The target was a cyclophilin-like domain-containing protein from Chitinophaga, possibly a single domain of it: MSTVTIIAGIPCKPFDRQKAESGAPVISRNALRLVDFYFFNTHDDQPLYGQLQGDYCPRRYTETGKYFTDGSDSEYDLFIMPTTTTMYCSVYLEDGRFITGNTLYETREQAESDLVDGSWVGEVKFNI

The starting binder was a nanobody (VHH) of 112 residues: EVQLVESGGGLVQAGGSLRLSCVASGITISNDALAWYRQPPGNERDWVATIYNGGTYYADSVKGRFTVSRDNAKNTLYLQMNSLEPEDTATYYCWDIDHPIWGQGTLVTVSS

Structure prediction before any mutation:
């Protein structure tokens, strides 16, 4: 069950290594961006080295992005910010109604390659 | 040199309106997470509003009265404040979450 933490008004999810490594933006509880990080492949209770904006050197974190190893909350704890992704579909007008195609494409060019006469590319935005 | 410069503060009667501006120089803010904070006299800095990723977010105390917006052509963040109350009296600061710098702030005083 994902818990949401509000940071500077932004609804953030618990830190997740896979999401962070896939490019999801990361923010600390005190609203500083994580600008770089690295996971060490060791048997260490703080394997994540993360550098917040303004730091001269990285801080150490548990694999779940917690600053303290005992589970206590810290202003430096890390969270995943929402990501907006854009997908593309065909759109056409039929009997005064906008109709979308059933296929969502990852790029505008993909959607354009499947257009038929009288249709155009529409954008669909998802918050994930 | 990176700077955020707030302006538009002043003295206003309760029920009045003000528009605050925050002009960025040395950086482009068009894709940044941007926030307004305020510091009432003698109190801690409180979050007011945020614009991020096409969304706008507001503290409960200002919802429906304040609107945050961005003009990318002018590299400027705005806060439109309507129906001002004496409790809105504070120094208002803009904050770029992606380039964590604070401006000097602009004072808003709301009189009864």
């Amino acid at each position: 069950m994902s818990t949401v933490t509000i940071i500077a008004g932004i609804p953030c999810k618990p830190f997740d290594r896979q999401k962070a490594e896939s490019g999801a933006p990361v923010i600390s509880r005190n609203a500083l961006r994580l600008v770089d990080f690295y996971f060490f492949n060791t048997h260490d209770d703080q394997p994540l080295y993360g550098q917040l904006q303004g730091d001269y050197c990285p801080r150490r974190y548990t694999e779940t992005g917690k600053y303290f190893t005992d589970g206590s909350d810290s202003e430096y704890d890390l969270f995943i910010m929402p990501t907006t992704t854009t997908m593309y579909c065909s759109v056409y007008l039929e009997d005064g109604r906008f109709i979308t195609g059933n296929t969502l494409y990852e790029t505008r060019e993909q959607a354009e390659s499947d257009l038929v006469d009288g249709s155009w590319v529409g954008e669909v935005k998802f918050n994930i | 040199e990176v700077q955020l410069v707030e302006s538009g503060g002043g003295l206003v009667q309760a029920g009045g309106s003000l528009r605050l501006s925050c002009v960025a120089s040395g950086i482009t803010i068009s894709n940044d997470a941007l926030a307004w904070y305020r510091q009432p006299p003698g109190n801690e800095r409180d979050w007011v509003a945020t614009i991020y990723n096409g969304g706008t977010y507001y503290a409960d105390s200002v919802k429906g009265r304040f609107t945050v917006s961005r003009d990318n052509a002018k590299n400027t963040l705005y806060l439109q404040m309507n129906s001002l109350e004496p409790e809105d009296t504070a120094t208002y600061y803009c904050w770029d979450i992606d380039h964590p710098i604070w401006g000097q702030g602009t004072l808003v005083t709301v009189s009864s």

Residues are numbered sequentially along each chain, without an antibody scheme. At the start, the binder's framework Trp47 and CDR2 residues Thr50 and Tyr57 lay along the target's Ala8, Gly9, Ile10 and Pro11. Tyr52 and Asn53, also in CDR2, reached target Met81, Pro82 and Thr84, while CDR3 met target Leu32, Arg33 and Gln53.

Every structure, and every gain or loss described here, was a computational estimate rather than a measurement. Each candidate carried mutations in the binder and was compared with the reference, the best design up to that point.

## Candidate 1

With Tyr52Phe + Tyr57Glu, the modelled interface deteriorated sharply. Tyr52 had packed against target Ile10, Met81 and Pro82 and hydrogen-bonded to the Pro82 backbone, and Tyr57 had covered target Gly9 and Pro11. Phenylalanine lacks the hydroxyl for that bond, and glutamate brings charge to a nonpolar patch. Either could have mattered, but the candidate could not be placed reliably.

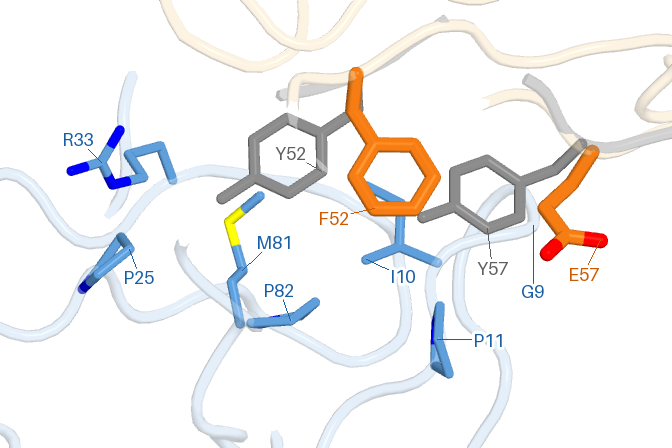
Tyr52Phe + Tyr57Glu near target Ile10, Pro11 and Pro82, with old side chains gray, new ones orange and target residues blue. Dashes in these pictures mark polar contacts in a single prediction; the text follows the consensus of the predictions, so the two can differ.

## Candidate 2

Asp98Glu + Pro100Phe underperformed in silico. In CDR3, Asp98 had formed a salt bridge with target Arg33, and Pro100 had rested on target Gln53. Glutamate preserved the charge on a longer arm, while phenylalanine replaced a compact, rigid residue with a bulky one. The resulting pose was too uncertain to explain the decline.

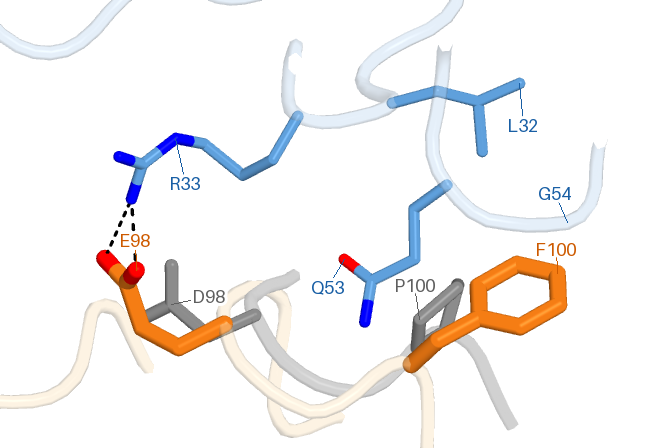
Asp98Glu + Pro100Phe beside target Leu32, Arg33 and Gln53.

## Candidate 3

The calculation strongly disfavored Tyr52Thr + Tyr57Met, and no dependable binding mode emerged. Threonine was probably too short to span target Ile10, Met81 and Pro82 as Tyr52 had. Methionine stayed nonpolar but offered target Pro11 no flat ring.

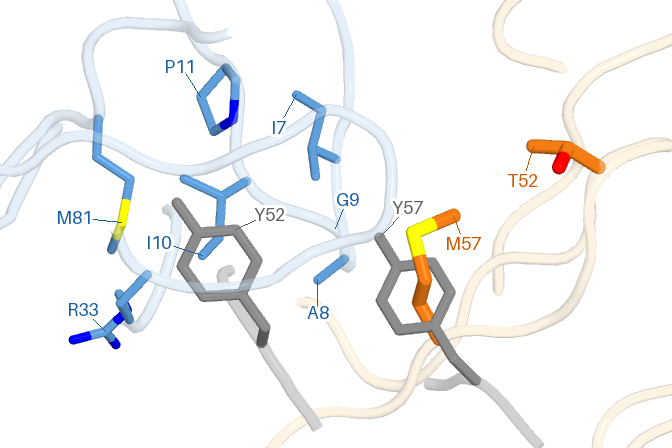
Tyr52Thr + Tyr57Met with target Gly9, Ile10, Pro11 and Met81.

## Candidate 4

Ala33Gly + Tyr52Gln + Asn53Lys + Pro100Leu was much less likely to bind, by the model. Binder Ala33 in CDR1 had only grazed target Ile10, but Tyr52 had packed broadly and Asn53 had hydrogen-bonded to target Thr84. Losing the ring and putting a long cation beside Thr84 were plausible costs, although the unresolved pose left all four mutations suspect.

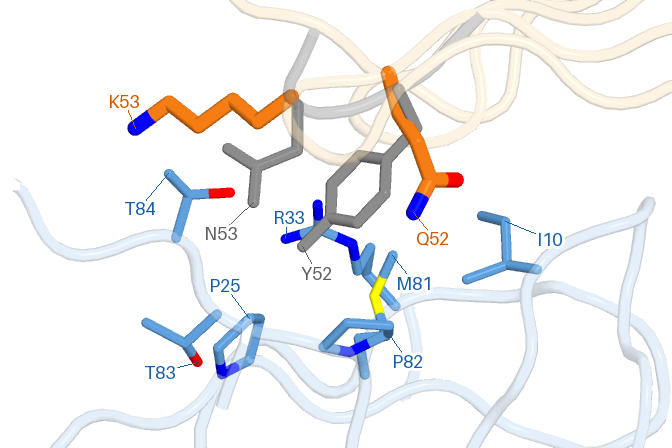
Tyr52Gln and Asn53Lys laid onto the reference pose, near target Ile10, Pro82 and Thr84.

## Candidate 5

Tyr57Asp + Asp98Glu was expected to hurt considerably, and its position on the target was unclear. Target Gly9 and Pro11 offered no charged partner for an aspartate, so an acid again looked a poor substitute for the ring at 57. The effect of lengthening the partner of target Arg33 could not be separated out.

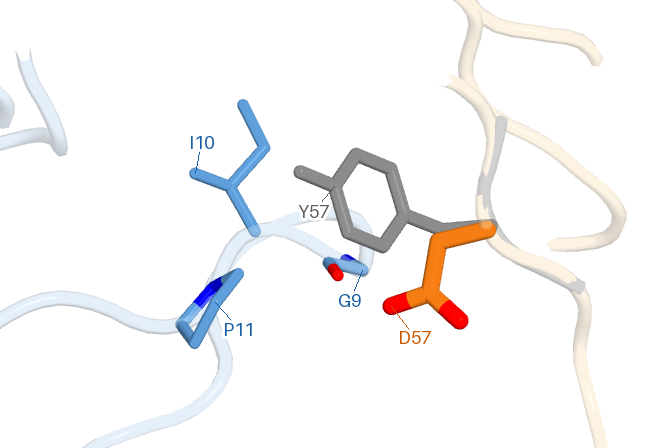
Tyr57Asp laid onto the reference pose, beside target Gly9, Ile10 and Pro11.

## Candidate 6

Asn53Asp + His99Thr improved the modelled interface and became the reference. Asp53 kept the hydrogen bond to target Thr84 and added one to its backbone, as suits a carboxylate able to accept from both a hydroxyl and an amide. Position 99 had no lasting contact before or after. Elsewhere, binder Asp32 gained a salt bridge with target Arg33, and Trp95 packed against target Ala8. Asp53 was the more obvious contributor, though it was not tested alone.

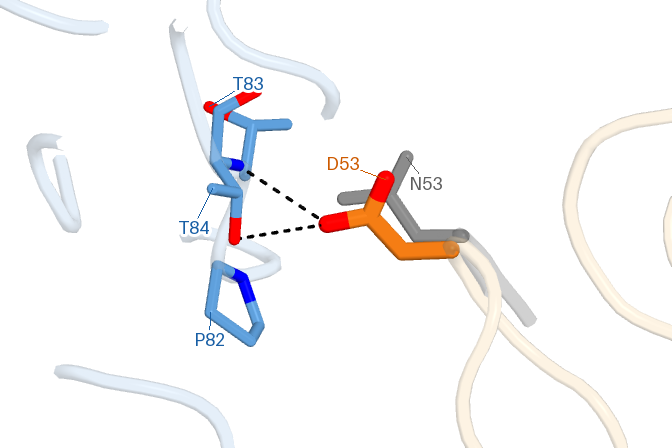
Asn53Asp next to target Pro82, Thr83 and Thr84.

## Candidate 7

Tyr57Trp + Pro100Leu fell far below the reference in silico. Trp57 kept target Pro11 and exchanged Gly9 for Pro82, while Leu100 touched target Leu32 and Gln53 just as proline had. Binder Asp53 gained a hydrogen bond through its own backbone to Thr84, but the bonds from Tyr52 to Pro82 and Asp32 to Arg33 disappeared, as did Trp47's packing on Ala8. These scattered losses suggested a shifted fit, which either mutation could have caused.

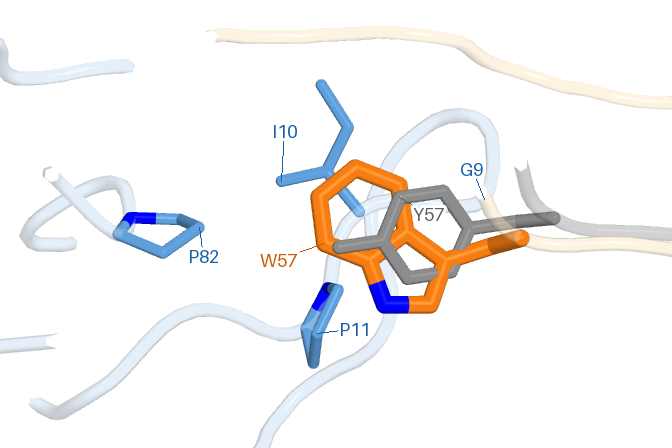
Tyr57Trp among target Gly9, Ile10, Pro11 and Pro82.

## Candidate 8

Asp32Ser + Thr50Ile + Tyr52Ser + Pro100Ala was heavily disfavored by the calculation, with no trustworthy pose. The mutations removed a charge paired with target Arg33, the Thr50 hydroxyl suited to bonding with the target's Ala8 backbone, and the ring at 52. They also trimmed the side chain facing target Leu32 and Gln53, leaving too many changes to blame any one.

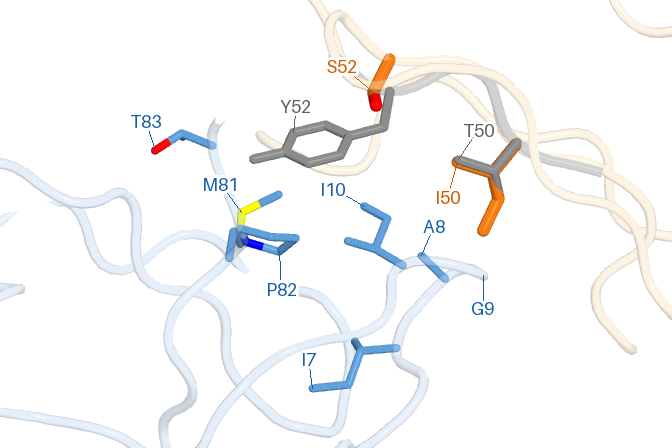
Thr50Ile and Tyr52Ser laid onto the reference pose, near target Ala8, Ile10 and Pro82.

## Candidate 9

For Tyr52Val + Asp98Glu, the modelled interface deteriorated greatly. Glu98 retained both the salt bridge to target Arg33 and the hydrogen bond from its backbone to target Gln53. Val52 reached only Ile10, giving up Met81 and Pro82, and neighboring Asp53 lost its bond to the target's Thr84 backbone. Although Ile97 picked up target Ile27, the shortened side chain at 52 seemed to cost much more.

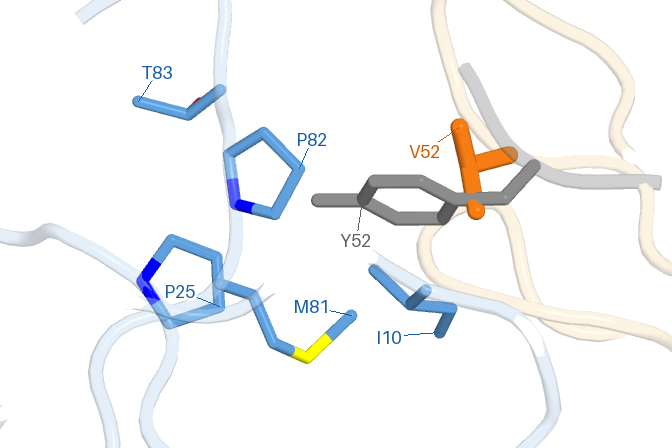
Tyr52Val facing target Ile10, Met81 and Pro82.

## Candidate 10

By the model, Asp53Thr + Asp98Asn was far less likely to bind. Both mutations neutralized an engaged carboxylate, one hydrogen-bonded to target Thr84 and the other paired with target Arg33. Asparagine resembles aspartate in shape but cannot form a salt bridge. This remained a chemical inference, since the complex did not settle into a credible arrangement.

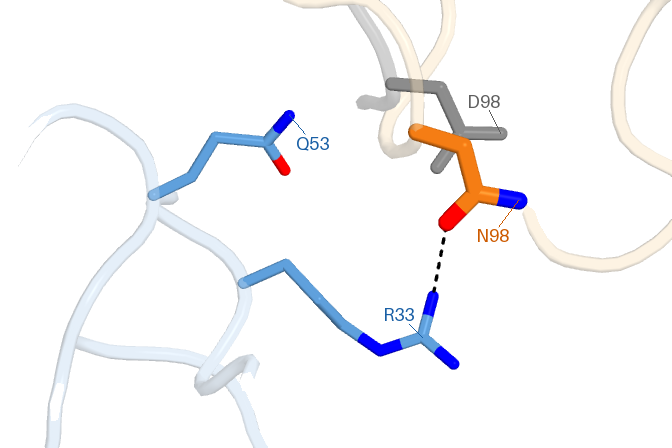
Asp98Asn beside target Arg33 and Gln53.

## Candidate 11

Tyr52Trp + Gly55Asn outperformed the reference in silico and replaced it. Trp52 preserved the packing on target Ile10, Met81 and Pro82 and extended it to Pro25. It also kept the hydrogen bond to the Pro82 backbone, which an indole NH can donate in place of a hydroxyl. Asn55, in CDR2, merely brushed target Thr84 and Asn127, where glycine had made no steady contact.

Binder Ile97 gained target Ile27, while Asp32 lost its salt bridge. The larger ring was the likeliest source of the gain, though a contribution from Asn55 was not excluded.

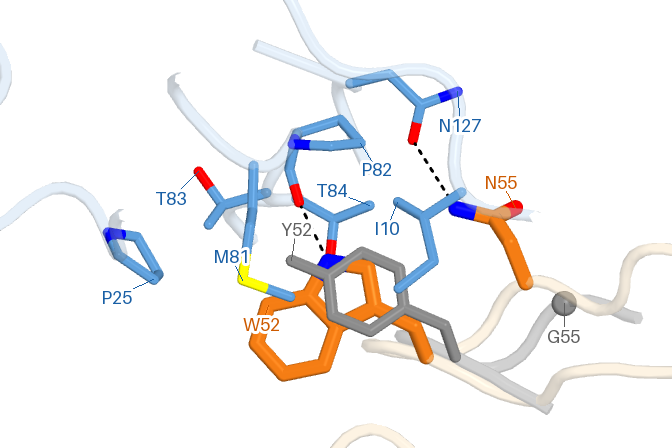
Tyr52Trp + Gly55Asn with target Ile10, Pro25, Met81, Pro82 and Thr84.

## Candidate 12

The calculation favored Thr28Asn + Tyr57Trp + Thr99His + Pro100Ser, and all four were carried forward. Trp57 left target Gly9 and spread across Ile10, Pro11 and Pro82, a nonpolar surface suited to a broad ring. Position 28 in CDR1 stayed clear of the target. The restored His99 lightly touched target Gln53, and Ser100 met Leu32 and Gln53 more faintly than proline had. Binder Asp53 lost its bond to the Thr84 side chain, and Ile97 left target Ile27 and Arg33.

Tyr57Trp had also been part of the poorly rated candidate 7. Its value may therefore have depended on its companions, such as Trp52 or serine rather than leucine at 100.

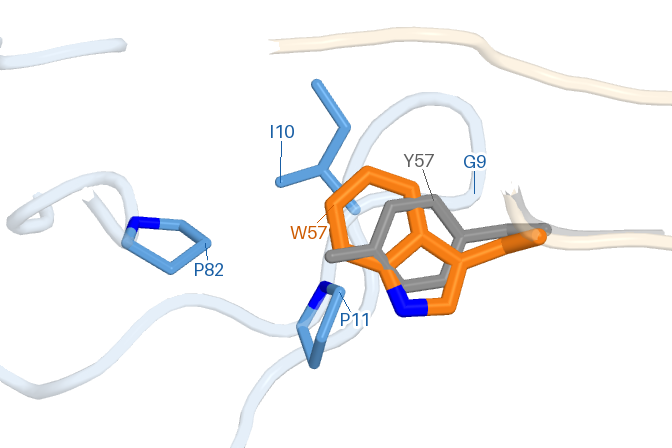
Tyr57Trp against target Ile10, Pro11 and Pro82.

## Candidate 13

Thr50Leu + Asp53Gln was expected to hurt badly, and it yielded no reliable complex. Leucine might have packed on target Ile10 as Thr50 did, but had no hydroxyl for the Ala8 backbone. Glutamine was longer than Asp53 and uncharged, perhaps fitting poorly against target Thr83 and Thr84.

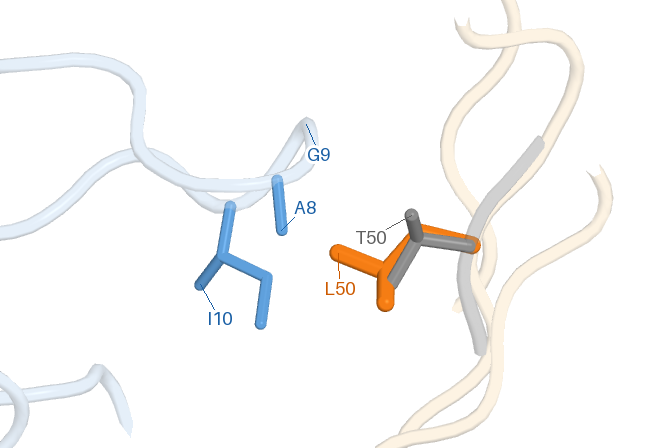
Thr50Leu laid onto the reference pose, by target Ala8, Gly9 and Ile10.

## Candidate 14

Thr50Arg + Asn55Glu + Trp57Met + Ser100Arg underperformed by a wide margin in silico. Long, charged side chains replaced Thr50, against target Ala8 and Ile10, and the lightly engaged Asn55 and Ser100. Methionine removed the ring covering target Pro11 and Pro82. Crowding and lost packing were both possible, but the pose was too doubtful to tell.

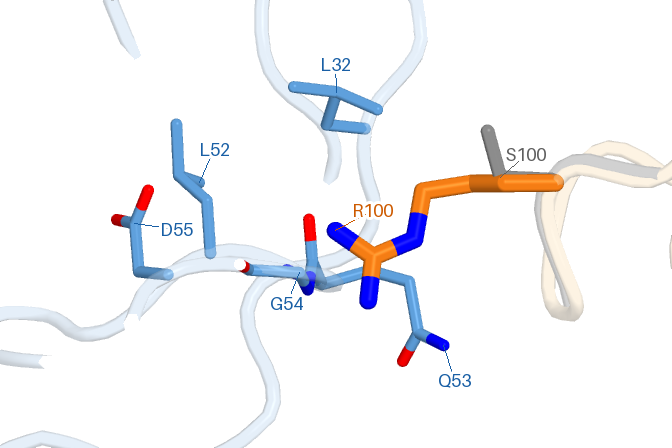
Ser100Arg laid onto the reference pose, near target Leu32, Gln53 and Asp55.

## Candidate 15

Trp57Phe + Ile97Glu made binding much less likely, by the model, and left the binder's placement undetermined. Phenylalanine offered less surface to target Ile10, Pro11 and Pro82. Ile97 in CDR3 had packed on target Ala8, where a carboxylate would probably pay for shedding water with little return.

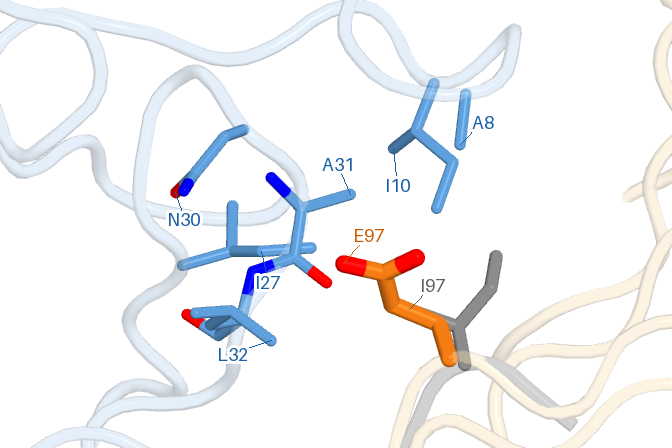
Ile97Glu laid onto the reference pose, among target Ala8, Ile27, Ala31 and Leu32.

## Candidate 16

The modelled interface deteriorated with Asn55Asp + Ser100Val. Asp55 skimmed target Thr84 as asparagine had, and Val100 packed more firmly than serine on target Leu32 and Gln53. However, binder Asp53 lost the hydrogen bond from its own backbone to Thr84. A second negative charge so near Asp53 may have disturbed CDR2, and the extra packing at 100 brought no net benefit.

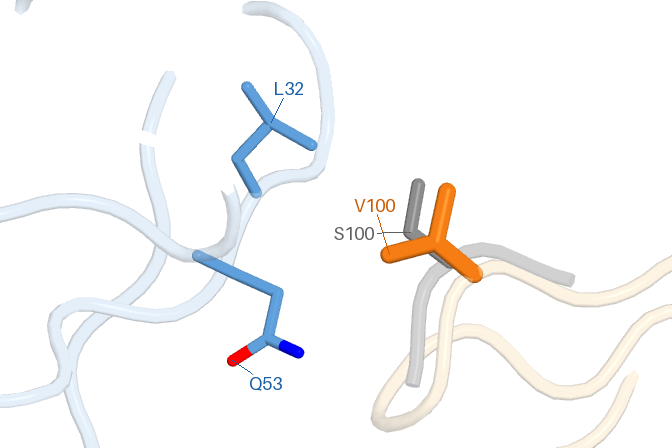
Ser100Val beside target Leu32 and Gln53.

## Candidate 17

Trp57Phe + Asp98Val was strongly disfavored by the calculation. Phe57 kept target Ile10 and Pro11 but traded Pro82 for Gly9. Val98 lost the salt bridge and only grazed target Arg33 and Gln53, and Trp95 left target Ala8. New hydrogen bonds from Trp47 to the Ala8 backbone and from Asp53 to Thr84 did not compensate. Both the missing charge and the smaller ring plausibly contributed.

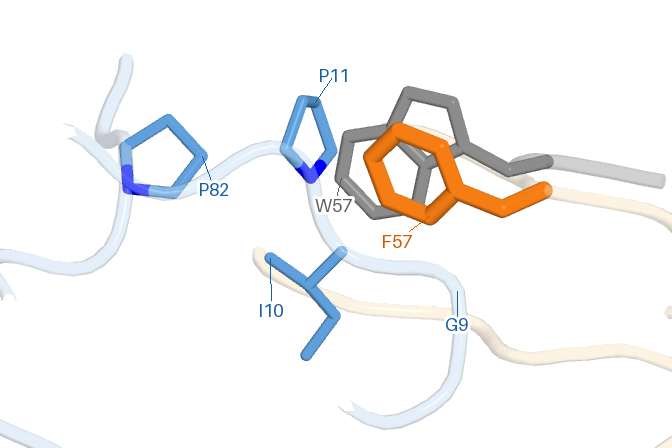
Trp57Phe with target Gly9, Ile10, Pro11 and Pro82.

## The final design and what the site favored

Candidate 12 was the best overall, carrying Thr28Asn + Tyr52Trp + Asn53Asp + Gly55Asn + Tyr57Trp + Pro100Ser relative to the start. It far outperformed the starting nanobody in silico, with a confidently predicted interface.

Its sequence was: EVQLVESGGGLVQAGGSLRLSCVASGINISNDALAWYRQPPGNERDWVATIWDGNTWYADSVKGRFTVSRDNAKNTLYLQMNSLEPEDTATYYCWDIDHSIWGQGTLVTVSS

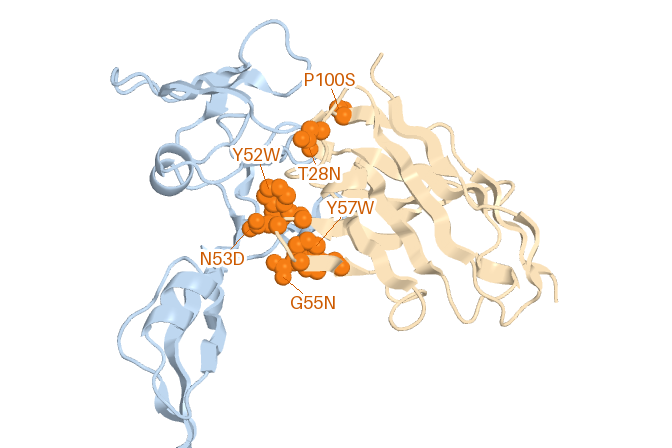
The final complex, with the target pale blue, the binder pale orange and side chains that differ from the start as orange spheres.

Because mutations always came in groups, the preferences at individual positions remained inferences. Above all, the predictions favored large aromatic side chains in CDR2 over the target's Ile10, Pro11, Pro25, Met81 and Pro82. Binder position 52 did best with a ring that could also donate a hydrogen bond to the Pro82 backbone, tryptophan ahead of tyrosine. Position 57 accommodated tyrosine or, in the final setting with Trp52 and Ser100, tryptophan.

Around those rings, the predictions favored short polar residues: Thr50 for the target's Ala8 backbone, Asp53 for Thr83 and Thr84, and an acid at 98 for Arg33. Glutamate could keep that salt bridge but appeared in no improved candidate. Binder Trp47, Trp95 and Ile97 supplied nonpolar packing around target Ala8, whereas the Asp32 salt bridge seemed dispensable.

The changes to avoid, by the model, were shrinking the ring at 52 or removing its donor, placing acids at 57 or 97, replacing Thr50 with larger residues, neutralizing 53 or 98, and adding bulk at 100.